Sequence changes in a minibinder against IonBI

Target, IonBI from Actinomycetes: MPDETTCKALAVAHCERINAGDVEGLLKLYSPAVRFEDPVGGGERIGHGALRSHIAGAVTGGVHDAYGEPVAAPDGRHAAVPVTSTVNFLPNGPLMVRYGMLDTPEDPENARMEYSCTLVIQVGESELIEDMRVYWGRSDVRFVD

Starting binder: MLSSKELEEYIKLIVKLAKKAKKNGNDKKFKGYILYLESLIENADQIPGFDKEEAKKLLEKIKAI

This is the structural model for those sequences.
């Protein structure tokens, strides 16, 4: 059974495994039936296959998650962590442009992005993440050097 | 959710990026793009009408450069 400490640890582990480029290790934090959405409003996806593709794109783009202090819910089943993410525009940026989340930068091959976002997870009885939502919008993304 | 045509176009973009990384001697980026392509193609059963066999042929070609 998860508790507040477990939920916080899983939110942090997500960020740390992203920073390590450890796609398969990140998947081990997740239920094979995970439902996830990044950003919220951009469309829900389900399962390890979809999550692997999502994370592999970010890792290939050189993502770094600078995470803050996680918080938990009193149900022992949820945590949220604020994250400032940086990542290259390529390869994922063109998908985000297609879905209206970004405009194409002047130099796509060298552009980097910074997101201010919040990662929210729901943890199941097996202590695996069953639901993952990342909150950010157009106003929370900027191109940086 | 990407359509079949959108996924095909996106895969072609990633192949172009992988070729450029290889030309520039950036083996880490090249390998990253290959792994990313593999994950996209493996997950493509969810996309109606997507020609997975054609995408696999393209993947094998790019892996051999």
């Amino acid at each position: 059974m998860p508790d507040e400490t477990t939920c916080k640890a899983l939110a942090v582990a997500h960020c740390e495994r992203i920073n390590a480029g450890d796609v398969e290790g990140l998947l081990k934090l997740y239920s094979p039936a995970v439902r996830f959405e990044d950003p919220v409003g951009g469309g829900e996806r389900i399962g390890h296959g979809a999550l692997r593709s999502h994370i592999a794109g970010a890792v290939t783009g050189g993502v770094h998650d600078a995470y803050g202090e996680p918080v938990a819910a009193p149900d022992g089943r949820h945590a949220a962590v604020p994250v400032t993410s940086t990542v290259n525009f390529l390869p994922n940026g063109p998908l985000m442009v297609r879905y209206g989340m970004l405009d194409t930068p002047e130099d796509p091959e060298n552009a980097r992005m910074e997101y201010s976002c919040t990662l929210v997870i729901q943890v199941g009885e097996s202590e695996l993440i069953e639901d993952m939502r990342v909150y950010w919008g157009r106003s929370d993304v900027r191109f940086v050097d | 959710m990407l359509s079949s045509k959108e996924l095909e176009e996106y895969i072609k973009l990633i192949v172009k990026l992988a070729k450029k990384a290889k030309k520039n001697g950036n083996d880490k980026k090249f390998k990253g793009y290959i792994l990313y392509l593999e994950s996209l193609i493996e997950n493509a059963d969810q996309i109606p009408g997507f020609d997975k066999e054609e995408a696999k042929k393209l993947l094998e070609k790019i892996k051999a450069i």

All structures and binding outcomes here were predicted by computation, and none was checked by experiment.

(1) The E6R/Y33F candidate was compared with the starting binder, the first working design, and its predicted binding was far worse. Binder Glu6 had formed a salt bridge with target Arg98, and binder Tyr33 had rested against target Thr60 and Pro91. The candidate could not be placed reliably on the target. Repulsion between arginines was plausible, but could not be separated from the loss of the tyrosine hydroxyl.

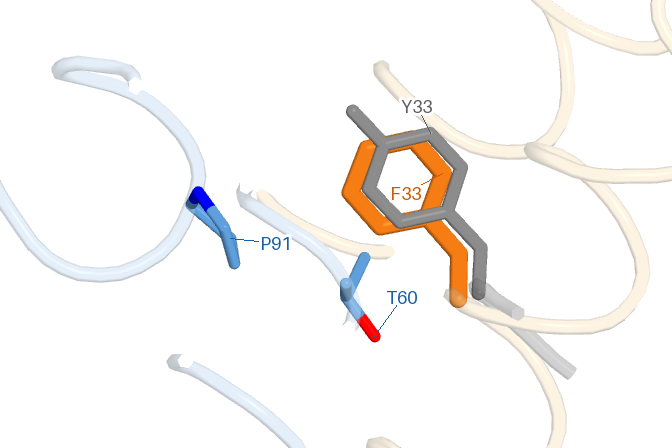
Y33F is shown with target Thr60 and Pro91, the old side chain in gray, the new in orange and the target residues in blue. Dashes in these pictures mark polar contacts in a single prediction; the text counts only contacts that most of the models share.

(2) For N43V, the predicted outcome against the working design was a wash. Valine at this helix 2 position still touched target Gly49 but lost the contact with Ala50 and the hydrogen bond to its backbone, suggesting that these contributed little.

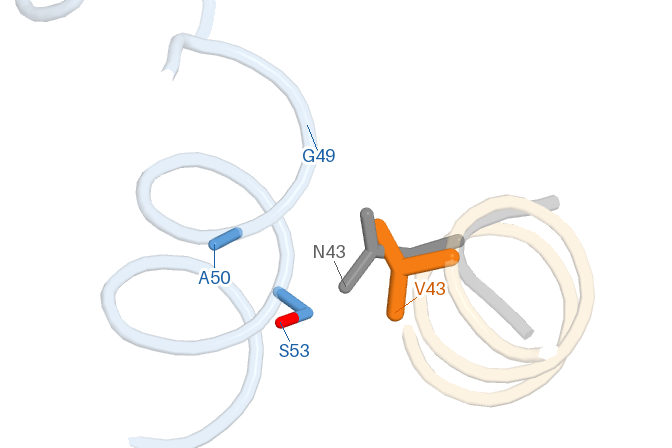
N43V is shown with target Gly49, Ala50 and Ser53.

(3) With Y10W installed, the candidate was predicted to be an inferior binder. Tyr10, on binder helix 1, had hydrogen-bonded to target Asn92 and the Pro91 backbone. Tryptophan lay against target Pro91, Asn92, Pro94 and Leu95 without those bonds. The larger ring may have fitted too poorly to make up for them.

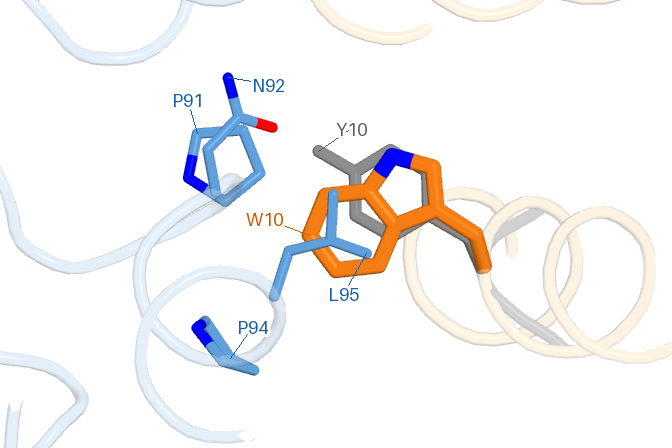
Y10W is shown with target Pro91, Asn92, Pro94 and Leu95.

(4) The M1S/N43D candidate was expected to bind about as well as the working design. Binder residue 1 only grazed target Tyr99 in either form. Binder Asp43 kept the asparagine's contacts and added a salt bridge to target Arg45, without evident benefit.

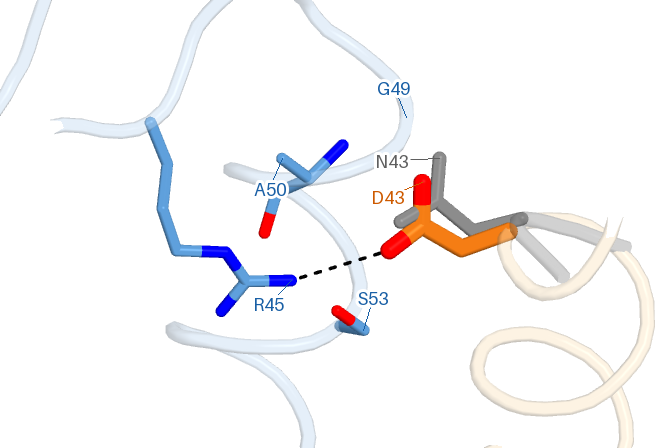
N43D is shown with target Arg45, Gly49, Ala50 and Ser53.

(5) When S39Q/N43Y was assessed, its modelled binding was far worse. Binder residue 39 exchanged target Ser53 for Ala56, and residue 43 exchanged target Gly49 for Ser53. Binder Gly32 lost its backbone hydrogen bond to target Thr60, and binder Leu2 left target Leu95. Together, the larger side chains may have displaced helix 2.

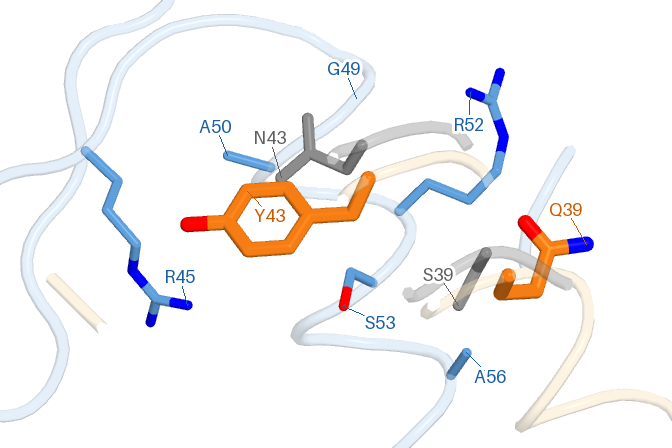
S39Q/N43Y is shown with target Arg45, Gly49, Ala50, Arg52, Ser53 and Ala56.

(6) The computed outcome for E6D/L40G was a large loss. Binder Asp6 retained the salt bridge to target Arg98, residue 40 remained marginal to target Ser53, and binder Leu35 gained contact with target Ala56. These contacts did not explain the loss, although aspartate and glycine both favor helices less than the residues they replaced.

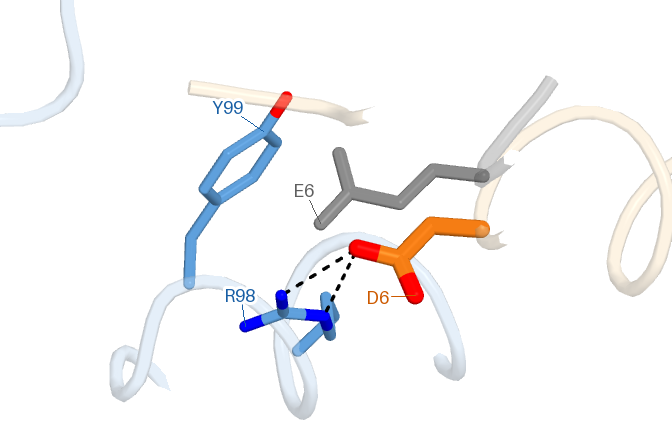
E6D is shown with target Arg98 and Tyr99.

(7) With Y10F/L17M in place, the candidate was predicted to be an equivalent binder. Binder Phe10 lost the tyrosine's hydrogen bonds but stayed against target Pro91 and Leu95, while binder Met17 covered target Leu90 and Pro91 as leucine had. Among other shifts, binder Ser39 gained a hydrogen bond to target Ser53. The fit of the ring at position 10 seemed more important than its hydroxyl.

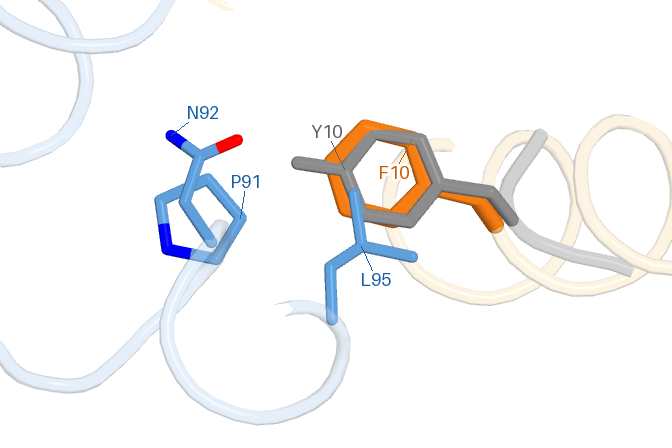
Y10F is shown with target Pro91, Asn92 and Leu95.

(8) The L35Y candidate was predicted to bind better and became the working design. Leu35, on binder helix 2, had made no consistent target contact. Tyrosine reached target Val23, Arg52 and Ala56 and hydrogen-bonded to Glu24. Its ring and hydroxyl apparently suited a patch where nonpolar surface adjoined a carboxylate.

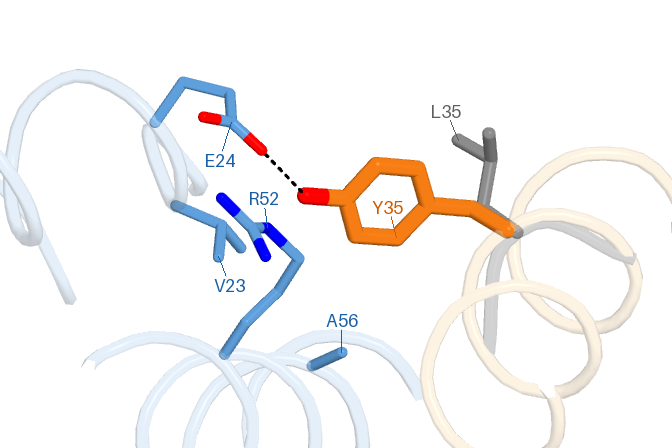
L35Y is shown with target Val23, Glu24, Arg52 and Ala56.

(9) E38Q/K56Q was compared with the new working design, and its predicted binding was equivalent. Binder positions 38, on helix 2, and 56, on helix 3, had no lasting target contact before or after, which probably explained why their charges could be removed together.

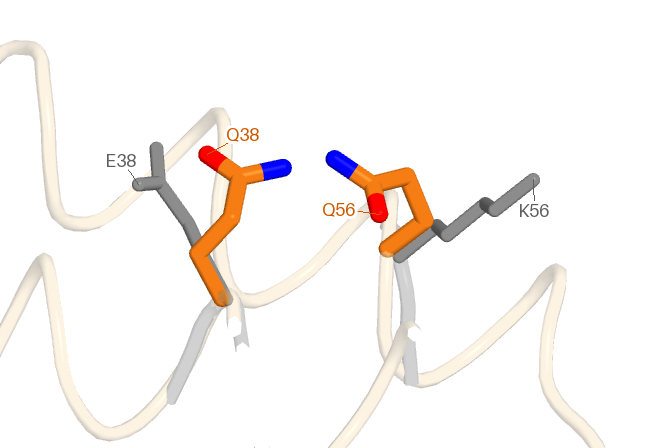
E38Q/K56Q is shown, with no target residue near enough to draw.

(10) For E6W/Y36K, the modelled outcome was a loss. Binder Trp6 touched target Pro94, Leu95 and Arg98, but the salt bridges from binder Glu6 and Glu9 to that arginine disappeared. Binder Lys36 hydrogen-bonded to target Ser53 and Asn92 but gave up the tyrosine's contacts with Ala56 and Pro91. Lost charge pairing, lost aromatic packing or both could have been responsible.

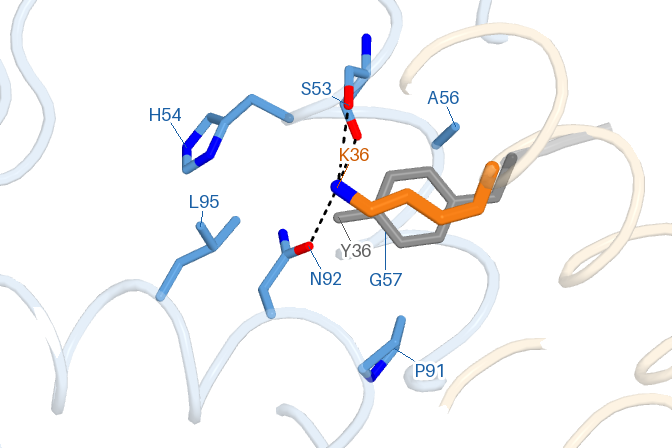
Y36K is shown with target residues including Ser53, Ala56, Gly57, Pro91 and Asn92.

(11) With L13F/G32N installed, an equivalent binder was predicted. Binder Phe13 kept its contact with target Pro94 and reached Leu90. Binder Asn32 preserved the backbone hydrogen bond to target Thr60 and also leaned against that residue. Binder Tyr10 lost its packing against target Pro91, possibly offsetting these additions.

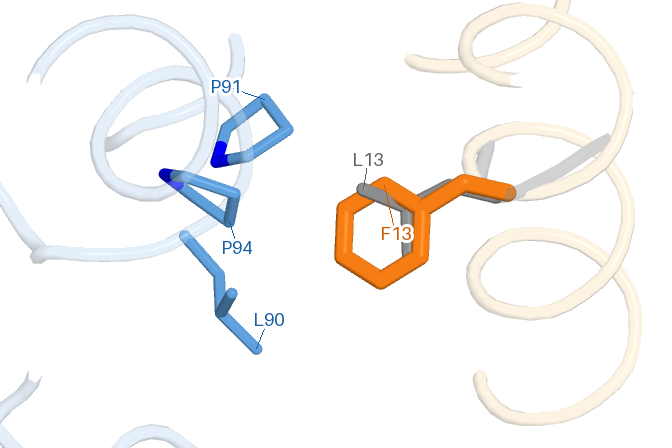
L13F is shown with target Leu90, Pro91 and Pro94.

(12) The E9K/Y35L candidate was expected to bind worse. Binder Lys9 lost the glutamate's salt bridge to target Arg98, and binder Leu35 abandoned target Val23, Glu24, Arg52 and Ala56. Candidate 8 suggested that the return to leucine was costly in itself, so the share due to E9K remained unknown.

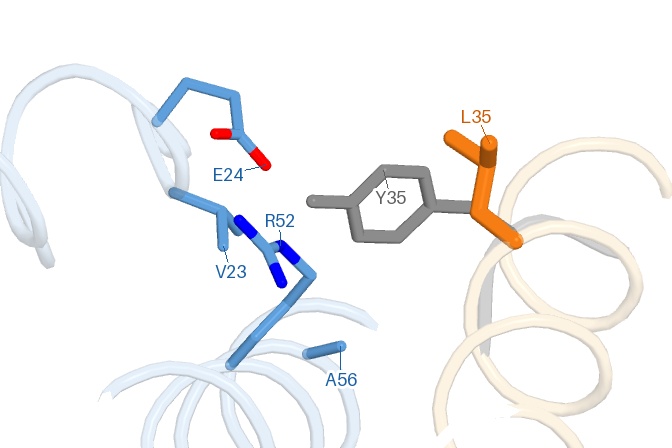
Y35L is shown with target Val23, Glu24, Arg52 and Ala56.

(13) L40G was assessed alone, and its computed binding was worse. Both residues merely brushed target Ser53, so the contacts offered no explanation. Glycine may have destabilized binder helix 2, which could also have contributed to the loss in candidate 6.

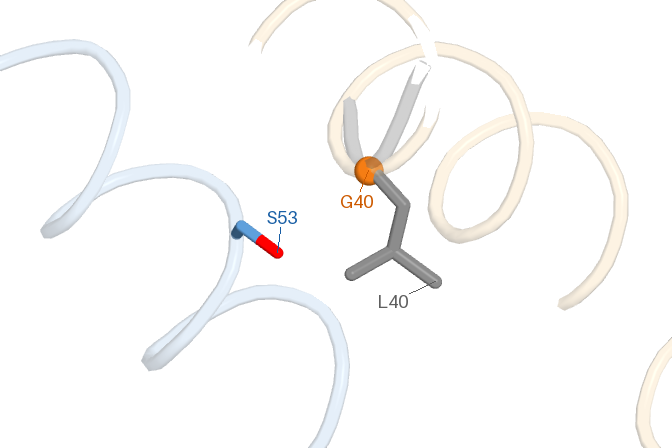
L40G is shown with target Ser53.

(14) The predicted outcome for I14L/G32N was a gain, and both changes joined the working design. Binder Leu14 kept helix 1 against target Pro91, and binder Asn32 again added contact with target Thr60. Binder Tyr36 and Leu40 settled against target Thr60 and Ser53, respectively, while binder Asn43 left target Ala50. The helices may have seated better, but neither change was tested alone.

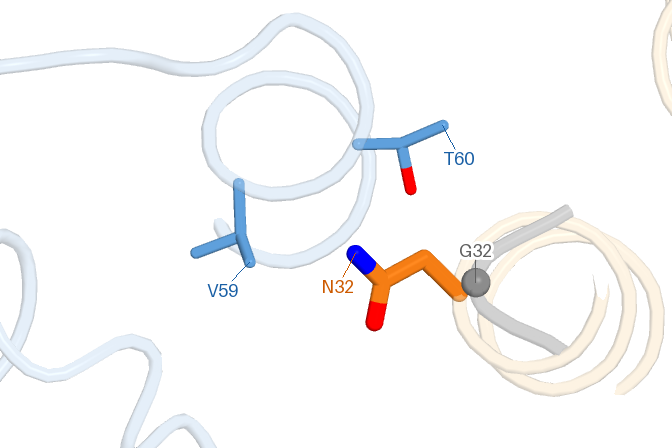
G32N is shown with target Val59 and Thr60.

(15) With L13F added to this working design, the candidate was modelled as an equivalent binder. Phenylalanine met target Pro94 as leucine had, and binder Tyr10 again lost its packing against target Pro91. As in candidate 11, the larger side chain brought no apparent advantage.

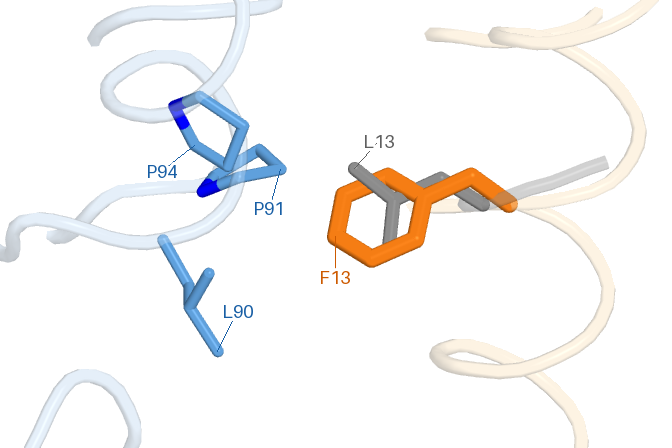
L13F is shown with target Leu90, Pro91 and Pro94.

(16) The Y35F/N43R candidate was predicted to bind worse. Binder Phe35 kept the ring contacts but could not hydrogen-bond to target Glu24. Binder Arg43 touched target Gly49 and Ala50, and binder Leu40 left target Ser53. The missing hydroxyl and a new positive charge in the neighborhood of target Arg45 were both possible causes.

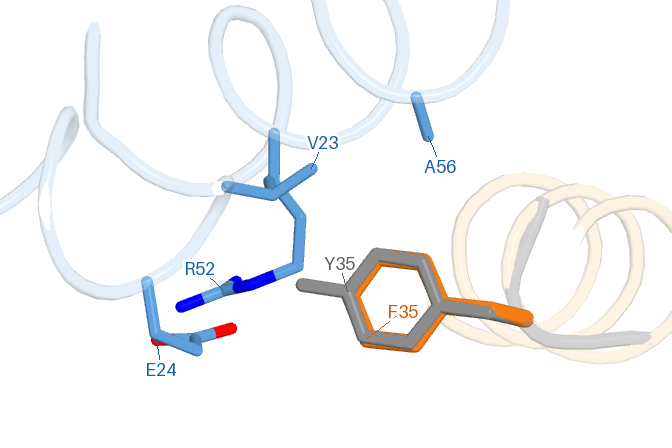
Y35F is shown with target Val23, Glu24, Arg52 and Ala56.

(17) S39Y was compared with the working design, and its predicted binding was far worse. Binder Tyr39 hydrogen-bonded to target Glu24 and lay against Arg52 and Ala56, all partners of binder Tyr35. That neighbor lost contact with target Arg52, and binder residues 39 and 40 both left target Ser53. The tyrosines probably competed for the same space.

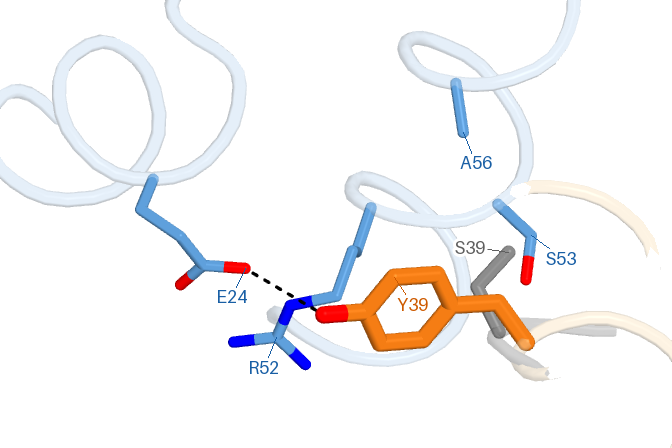
S39Y is shown with target Glu24, Arg52, Ser53 and Ala56.

The best design carried I14L/G32N/L35Y and was predicted to bind far better than the starting binder, with a confidently modelled interface.

Final binder: MLSSKELEEYIKLLVKLAKKAKKNGNDKKFKNYIYYLESLIENADQIPGFDKEEAKKLLEKIKAI

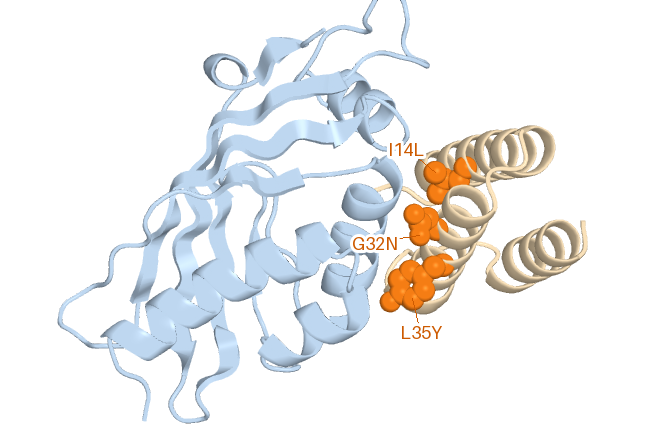
The final complex is shown with the target in pale blue, the binder in pale orange and the side chains changed by I14L/G32N/L35Y as orange spheres.

On binder helix 1, the predictions favored a largely nonpolar face against target Leu90, Pro91, Pro94 and Leu95, supplied by binder Tyr10 and leucines at 13, 14 and 17. Phenylalanine was tolerated at 13, and at 10 alongside methionine at 17. Charge pairs flanked this face, linking binder Glu6 to target Arg98 and binder Lys20 to target Glu109, although neither was tested in isolation.

On helix 2, the clearest preference was for tyrosine at 35, with its ring against target Val23, Arg52 and Ala56 and its hydroxyl at Glu24. Binder Asn32, Tyr33 and Tyr36 gathered around target Thr60, with both rings also reaching target Pro91. A small serine suited binder position 39, while position 43 accepted asparagine, valine or aspartate. The predictions disfavored bulk at 39, glycine at 40 and tryptophan at 10. Every candidate that replaced binder Glu6 also fared worse, though each carried a second change.